What makes an antibody Fv better against an Hpt domain: a walk through one computed design series

The target is an Hpt domain-containing protein from a Lachnospiraceae bacterium, and the sequence may be just one domain of it: MSDRLFRESDGIDEDTCLSMYDNSYDFYKLVLESFMNDMEKAVNGMKEHFAAEDAENYRIFVHGLKGVGGSAGATHLVEMATQSNALIKEGKWEEAAKFHEPIINELERLREIIPERIRSHTGQ
The binder is an antibody Fv, heavy chain then light chain, and it begins as: VH: EVQLVESGGGLVQPGGSLRLSCAASGFNLRRVILHWVRQAPGKGLEWVAYIAPLVGKTSYADSVKGRFTISADTSKNTAYLQMNSLRAEDTAVYYCARLPQETRGGEPNDYWGQGTLVTVSS VL: DIQMTQSPSSLSASVGDRVTITCRASQSVEKYLAWYQQKPGKAPKLLIYSASNLQSGVPSRFSGSGSGTDFTLTISSLQPEDFATYYCQQLKSEPFTFGQGTKVEIK

A model of the two together, with the target as the first chain:
Amino acid sequence: MSDRLFRESDGIDEDTCLSMYDNSYDFYKLVLESFMNDMEKAVNGMKEHFAAEDAENYRIFVHGLKGVGGSAGATHLVEMATQSNALIKEGKWEEAAKFHEPIINELERLREIIPERIRSHTGQ
Amino acid sequence: EVQLVESGGGLVQPGGSLRLSCAASGFNLRRVILHWVRQAPGKGLEWVAYIAPLVGKTSYADSVKGRFTISADTSKNTAYLQMNSLRAEDTAVYYCARLPQETRGGEPNDYWGQGTLVTVSS
Amino acid sequence: DIQMTQSPSSLSASVGDRVTITCRASQSVEKYLAWYQQKPGKAPKLLIYSASNLQSGVPSRFSGSGSGTDFTLTISSLQPEDFATYYCQQLKSEPFTFGQGTKVEIK
């Protein structure tokens, strides 16, 4: 009845999230759906501002990923976004820019995984 | 212990407005789905709306879309139902509730308030 | 919208009778179906969740069965305190519609 939503290899801290959400899968799925929308916006915004080398506006999207990723349990994404955000605040754009591809890749990976896990979970 | 207490019901003219409150205790309203369900006198239950405050998600029944707004003030652990352009068919007892959900390792519980009566009459 | 149709609308039965109430969804709701009991002047109370799981504290004479579109609530031996109206509700998709209700009267 209460099977896990994610596999261990997915890299999502489901246990911490469910502890925060009164063990509710229905609520967690709403959080994940909101996260899907935020990731889409972040991918588009990050690509646009990365191409323009616009560090200030790029940071807005990366900073947002810390919050929404934390609510969803995307711990690897949050770790990278935190480092990139901090480097931009220190004026170290070239160092921060090295996180761009890894962050985009993680966002795209999660955007493929999350809908499938939600769909599979409702089949029980 | 989980408790829900509705207030703000009363008599109002058609076209009028009323705001209901649902004071929650024993849990953090920010992290749950809270529903409003109504029941016209002598009639069945009708789902009205929900809010998931953490993510700002709301949903409404077609019968109330555009007229009712559900909201939450998480600092007061209180949800609200703002009802505008009221009609006679909105006359009902209004309940706030936590409805059964799929959970990890446990059974769901439902929680309901006592209800508050809204009467829309000329 | 998923429409929920209960039958019968009302029934009268004697203490000790087996009572069966049905609920039909206009499209599959899988197992996302709840049954509630409501007594006059009171809020509803959950009896069955996920179609067939008995809520804690609910007497074992209550049971639920079904999946997809057809669901049944059974009271195996009706007791005087079971005088109430019973509702099903689908929780698969918004709006989370209820059936019309079934009033059970004790003769």

A note before the chemistry: every structure here, and every verdict on binding, comes from a prediction model judging the interface, not from a lab measurement. Whether any of these designs really binds is unknown. Residues are numbered sequentially along each chain, so they won't match Kabat or similar schemes.

Hpt domains are helical proteins that relay phosphate groups in bacterial signalling. The modelled site is a stretch of helix and loop running from D15 to S34 of the target, plus S71 and the C-terminal G123 and Q124. It mixes two kinds of surface. One is greasy and aromatic (Y21, F27, L30, V31), and the other is acidic and polar (D15, D22, N23, S24, D26).

The starting binder meets it mostly with its heavy chain. I33, Y50, A52, L54 and V55 cover the greasy part, while R98 and R104 pair with the target's D22 and D15. E102 sits near K29, Y25 and D26. The light chain contributes almost nothing steady. Below, "the parent sequence" means the best design so far, and each candidate is compared with it.

The first candidate carries heavy-chain L54Y and light-chain S50E. In the L54Y/S50E variant, recognition of the target is predicted to be far poorer than in the parent sequence. Heavy-chain L54 packs against the target's Y21 and F27. Y54 keeps both, adds V31 and hydrogen-bonds to S71, while light-chain position 50 has no steady contact either way. The contacts therefore don't explain the drop; perhaps the larger, more polar tyrosine suits this greasy spot less well than leucine. The parent sequence stays.

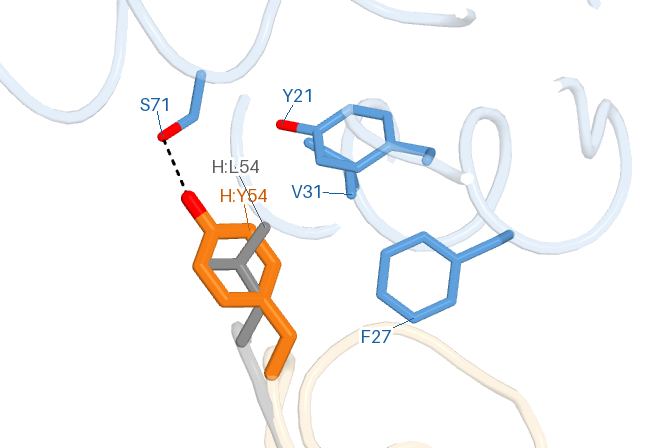
Heavy-chain L54Y, with the old side chain in gray, the new one in orange and the target's Y21, F27, V31 and S71 in blue. These views use one predicted model apiece and draw its polar contacts as dashes; a bond that most other predictions lack is treated as absent in the text.

Next come heavy-chain R98F and light-chain S50H. According to the prediction, this pair makes the binder much worse at holding the target. R98, in the third heavy-chain loop, forms a salt bridge with the target's D22, and F98 has no steady contact at all. Light-chain position 50 is again a bystander. The likely reason is charge: a neutral phenylalanine can't pair with an aspartate. Neither mutation is kept.

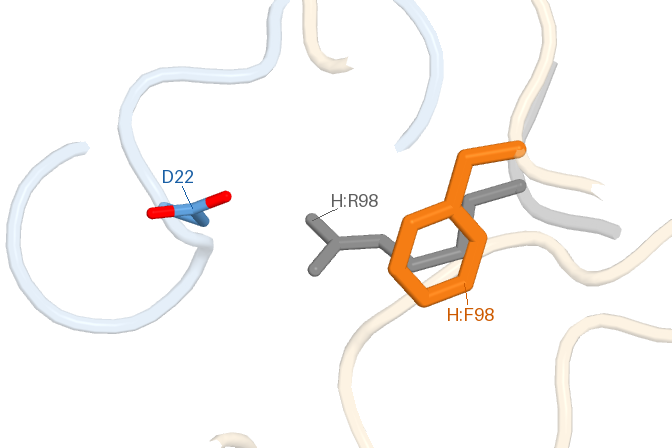
Heavy-chain R98F, shown with the target's D22.

The following candidate combines heavy-chain L54I with light-chain Y32V. After these mutations, the binder likely binds much more loosely. I54 still packs against the target's F27 but loses Y21. Light-chain Y32 only grazes T122 to begin with, and V32 makes no steady contact. Isoleucine is as greasy as leucine but branches differently, so shape may be what matters here, though the two mutations aren't separated. The parent sequence is unchanged.

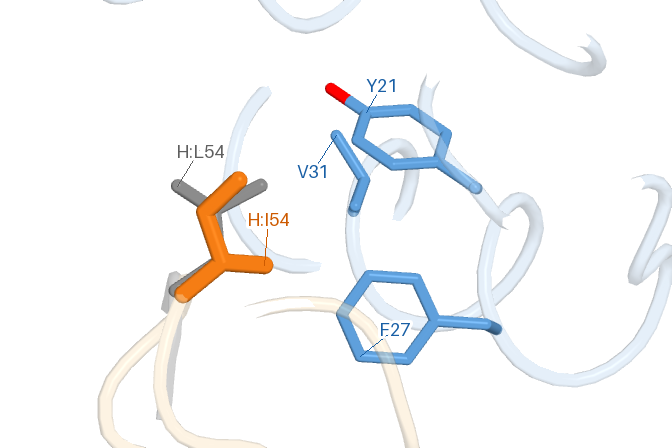
Heavy-chain L54I, shown with the target's Y21, F27 and V31.

Here light-chain E30D and Y32S are examined. Binding to the target is predicted to be about unaffected by them. D30 brushes T122 much as E30 does, and S32 gives up the slight touch that Y32 has there. With so little contact at stake, a flat result is unsurprising. With no gain, the pair isn't carried forward.

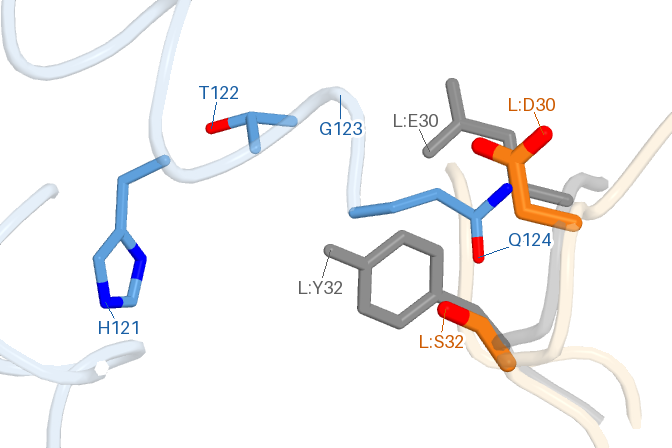
Light-chain E30D and Y32S, shown with the target's H121, T122, G123 and Q124.

Now two heavy-chain mutations, P100N and N109K. In the P100N/N109K variant, recognition of the target is predicted to be improved over the parent sequence. P100 merely grazes the target's D26, whereas N100 hydrogen-bonds to S24. Its neighbour Q101 gives up its own hydrogen bond to S24 and its packing on D26, and instead uses its backbone to hydrogen-bond to D26. Heavy-chain R31 also picks up M20, and light-chain Y32 now packs on T122. Position 109 touches nothing steadily, before or after. A polar asparagine plausibly suits this polar patch better than proline, but the pair can't be split. Both mutations are carried forward.

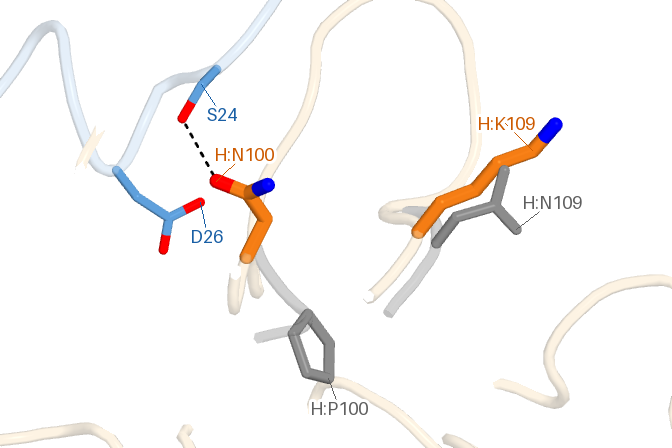
Heavy-chain P100N and N109K, shown with the target's S24 and D26.

On that new parent, the next candidate has heavy-chain Q101D and light-chain Y32R. According to the prediction, the two together make the binder better at holding the target. D101 hydrogen-bonds to S24 and packs on S24 and D26, though it also puts a negative charge close to D26, and N100 loses its hydrogen bond to S24. On the light chain, Y32 trades its contacts with T122 for R32's salt bridge with D26. That new pairing of opposite charges is a plausible source of the gain, and may offset the like charges nearby. Both mutations join the parent sequence.

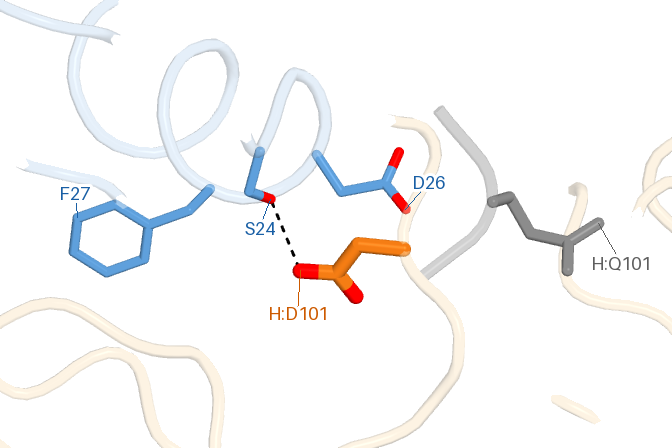
Heavy-chain Q101D, shown with the target's S24, D26 and F27.

Heavy-chain L54I returns, this time with V55I beside it. After this double change, the binder likely binds far more loosely. In the parent, L54 packs on the target's Y21 and F27, and V55 on V31 and S34. The model can't place the variant with confidence, so there are no new contacts to read. Both replacements are still greasy, so lost greasiness is not the explanation; a poorer fit of shape is possible. The parent sequence stands.

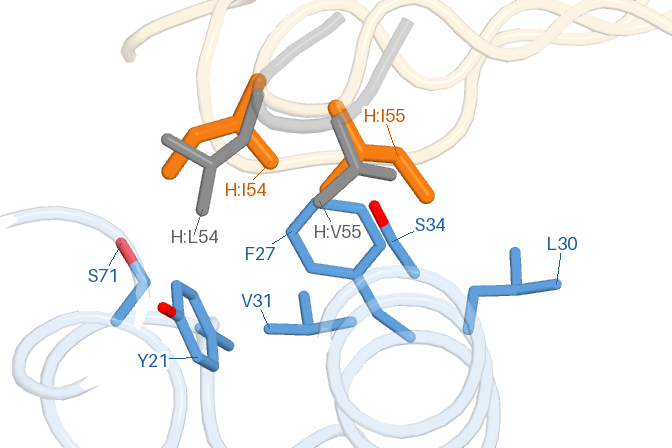
Heavy-chain V55I and L54I, shown with the target's Y21, F27, L30, V31, S34 and S71.

Here light-chain R32V and K92Y are examined. Binding to the target is predicted to be strongly diminished by them. V32 loses the salt bridge that R32 makes with D26, and heavy-chain D101 stops packing on S24. Position 92 has no steady contact with either residue. The simplest inference is that valine, having no charge, leaves D26 without its partner. R32 and K92 both stay.

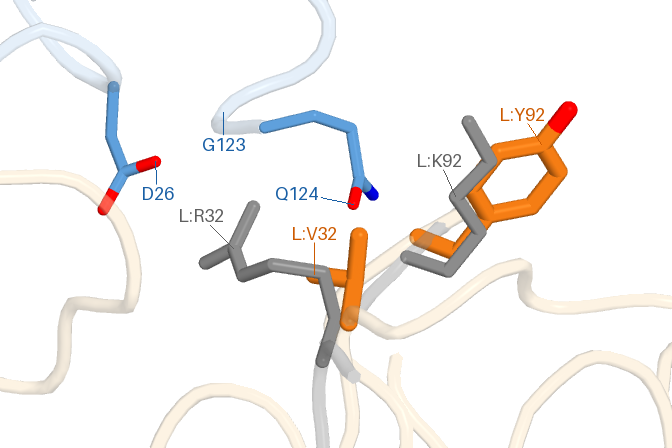
Light-chain R32V and K92Y, shown with the target's D26, G123 and Q124.

The next candidate pairs heavy-chain L54I with R104F. In the L54I/R104F variant, recognition of the target is predicted to be far poorer than in the parent sequence. R104 is the busiest residue in the interface: it has a salt bridge with D15, hydrogen bonds to S19 and N23, and packing on L18, N23 and Y25. The variant has no trustworthy pose, but phenylalanine has neither the charge nor the hydrogen-bonding groups to replace all that. L54I may share the blame. Neither is kept.

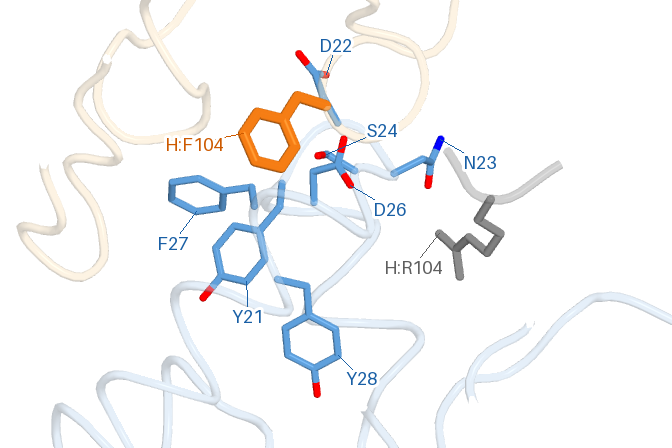
Heavy-chain R104F, laid onto the earlier design's pose, with the target's Y21, D22, N23, S24, D26, F27 and Y28.

A single mutation now, heavy-chain P53A, in the second heavy-chain loop. According to the prediction, P53A makes the binder better at holding the target. Neither P53 nor A53 has a steady contact with the target, so the contacts don't explain the gain. Alanine is less rigid than proline, which might let the neighbouring contact residues settle better, but that is a guess. A53 is carried forward.

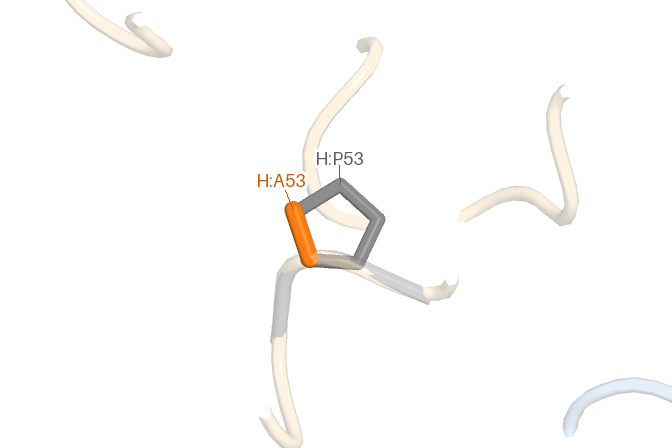
Heavy-chain P53A, with no target residue close enough to be drawn.

Next are heavy-chain L54V and T103A. After these mutations, the binder likely binds much more loosely. V54 keeps F27 but loses Y21, and A103 only skims N23 and Y25 where T103 packs on N23. E102 gains packing on Y25, evidently not enough to compensate. Both new side chains are smaller, so lost contact area is a reasonable suspect. The parent sequence stays.

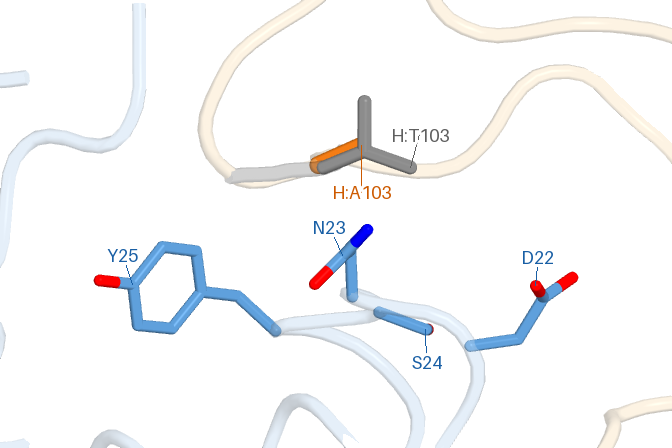
Heavy-chain T103A, shown with the target's D22, N23, S24 and Y25.

Here heavy-chain R31F and E102P are examined. Binding to the target is predicted to be strongly diminished by them. F31 keeps packing on Y21 and adds M20, so nothing is visibly lost there. P102 keeps the backbone hydrogen bond with Y25 and the packing on G123, but not the backbone hydrogen bond that E102 makes to D26. Proline has no backbone N–H to offer, which may be the cause. Neither mutation is kept.

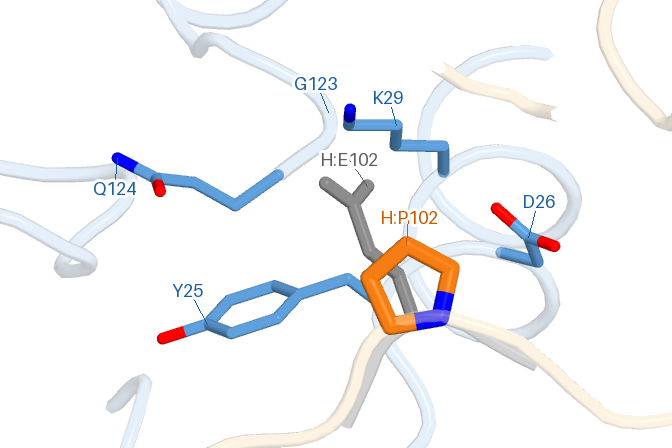
Heavy-chain E102P, shown with the target's Y25, D26, K29, G123 and Q124.

Another single mutation follows, heavy-chain V55N. In the V55N variant, recognition of the target is predicted to be far poorer than in the parent sequence. V55 packs on V31 and S34. N55 keeps S34 and hydrogen-bonds to the backbone of L30, but loses V31. A polar side chain is probably a poor trade beside greasy V31, even with a hydrogen bond in return. V55 stays.

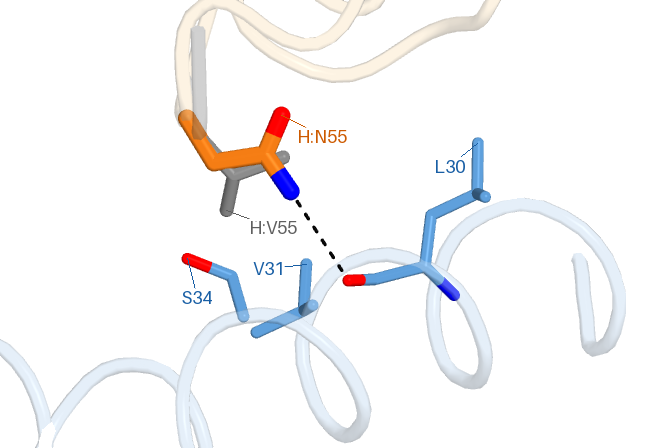
Heavy-chain V55N, shown with the target's L30, V31 and S34.

Heavy-chain I33W and L54Y come as a pair. According to the prediction, they make the binder much worse at holding the target. I33 packs on D26, F27 and L30, next to L54's patch on Y21 and F27. The model has no confident placement for the variant. Both new side chains are much bulkier, so crowding is a fair guess. The parent sequence is unchanged.

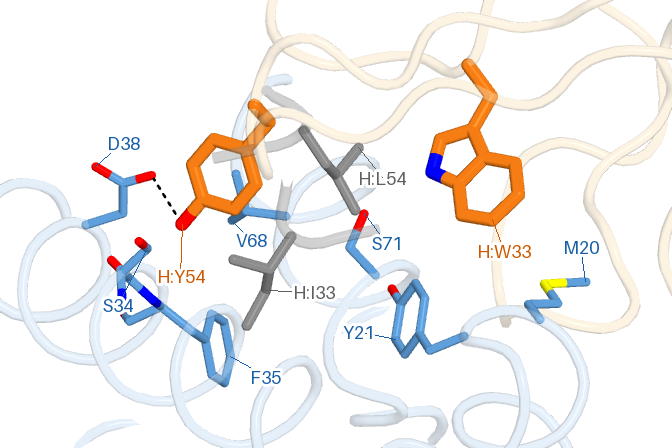
Heavy-chain L54Y and I33W, shown with the target's M20, Y21, S34, F35, D38, V68 and S71.

The next candidate joins heavy-chain A52I to light-chain R32S. After these changes, the binder likely binds much more loosely. A52 packs on F27 and R32 holds its salt bridge with D26. The variant's pose isn't reliable, but serine can't supply the lost charge, and isoleucine needs more room than alanine. Which matters more can't be told. Neither is kept.

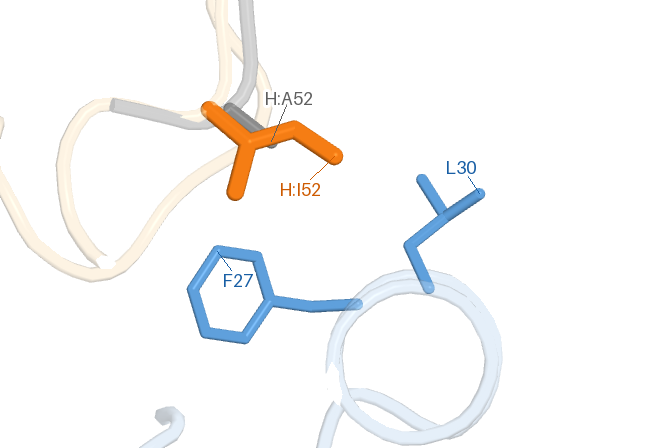
Heavy-chain A52I, shown with the target's F27 and L30.

Here heavy-chain Y50R and G105D are examined. Binding to the target is predicted to be about unaffected by them. R50 still packs on L30, as Y50 does, and D105 gains a hydrogen bond to N23 and packing on it. K57 also reaches S34, and T103 forms a backbone hydrogen bond with S2, while R104 loses its packing on Y25. The gains and the loss may roughly cancel. The pair isn't carried forward.

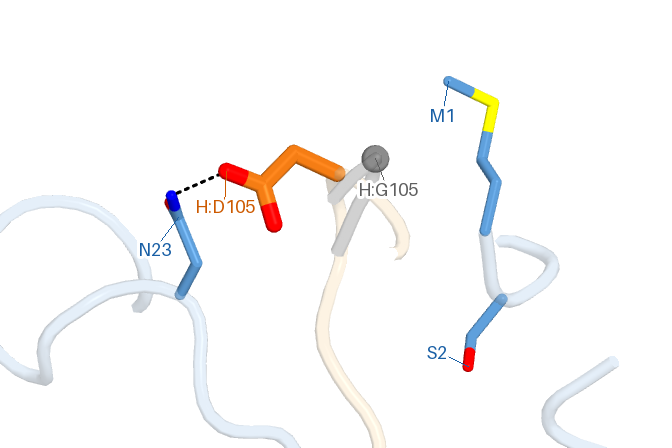
Heavy-chain G105D, shown with the target's M1, S2 and N23.

So the best design overall is the start plus heavy-chain P53A, P100N, Q101D and N109K and light-chain Y32R, and it is predicted to be far better than the start: VH: EVQLVESGGGLVQPGGSLRLSCAASGFNLRRVILHWVRQAPGKGLEWVAYIAALVGKTSYADSVKGRFTISADTSKNTAYLQMNSLRAEDTAVYYCARLNDETRGGEPKDYWGQGTLVTVSS VL: DIQMTQSPSSLSASVGDRVTITCRASQSVEKRLAWYQQKPGKAPKLLIYSASNLQSGVPSRFSGSGSGTDFTLTISSLQPEDFATYYCQQLKSEPFTFGQGTKVEIK

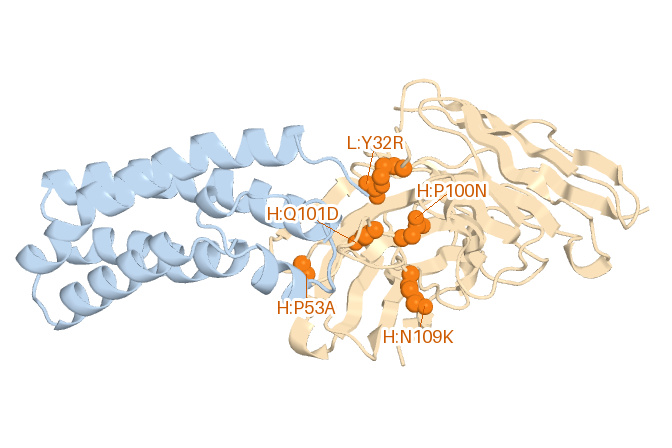
The whole final complex, with the target in pale blue, the binder in pale orange and the side chains that differ from the start as orange spheres.

What does this target want from a binder, going by the predictions? On the greasy patch, they favor a snug aliphatic set on the heavy chain. L54 is the clearest case: tyrosine, isoleucine and valine all came with large predicted losses, though always alongside another mutation. V55 has firmer support, because V55N fails on its own. I33 and A52 look worth keeping at their present size, but their larger replacements were only tried in pairs.

On the acidic side, the predictions favor arginines: heavy-chain R98 for D22, heavy-chain R104 for D15 and N23, and light-chain R32 for D26. Swapping any of them for an uncharged residue came with a large predicted loss, again always in company. Position 32 mattered little while it was a tyrosine grazing T122, and seems to matter once it is an arginine paired with D26.

Around S24, polar residues at heavy-chain 100 and 101 look favorable, with the caveat that each arrived with a partner. D101 shows that a negative charge near D26 can be tolerated, at least with R32 close by. At 102, proline is best avoided, since the backbone there appears to be useful. Heavy-chain 53 prefers alanine to proline for reasons the contacts don't show, and positions 50 and 105 seem to have some freedom. In short, the predictions favor keeping the greasy contacts closely fitted, giving each exposed aspartate a positive partner, and not trading either for bulk or for a stray hydrogen bond.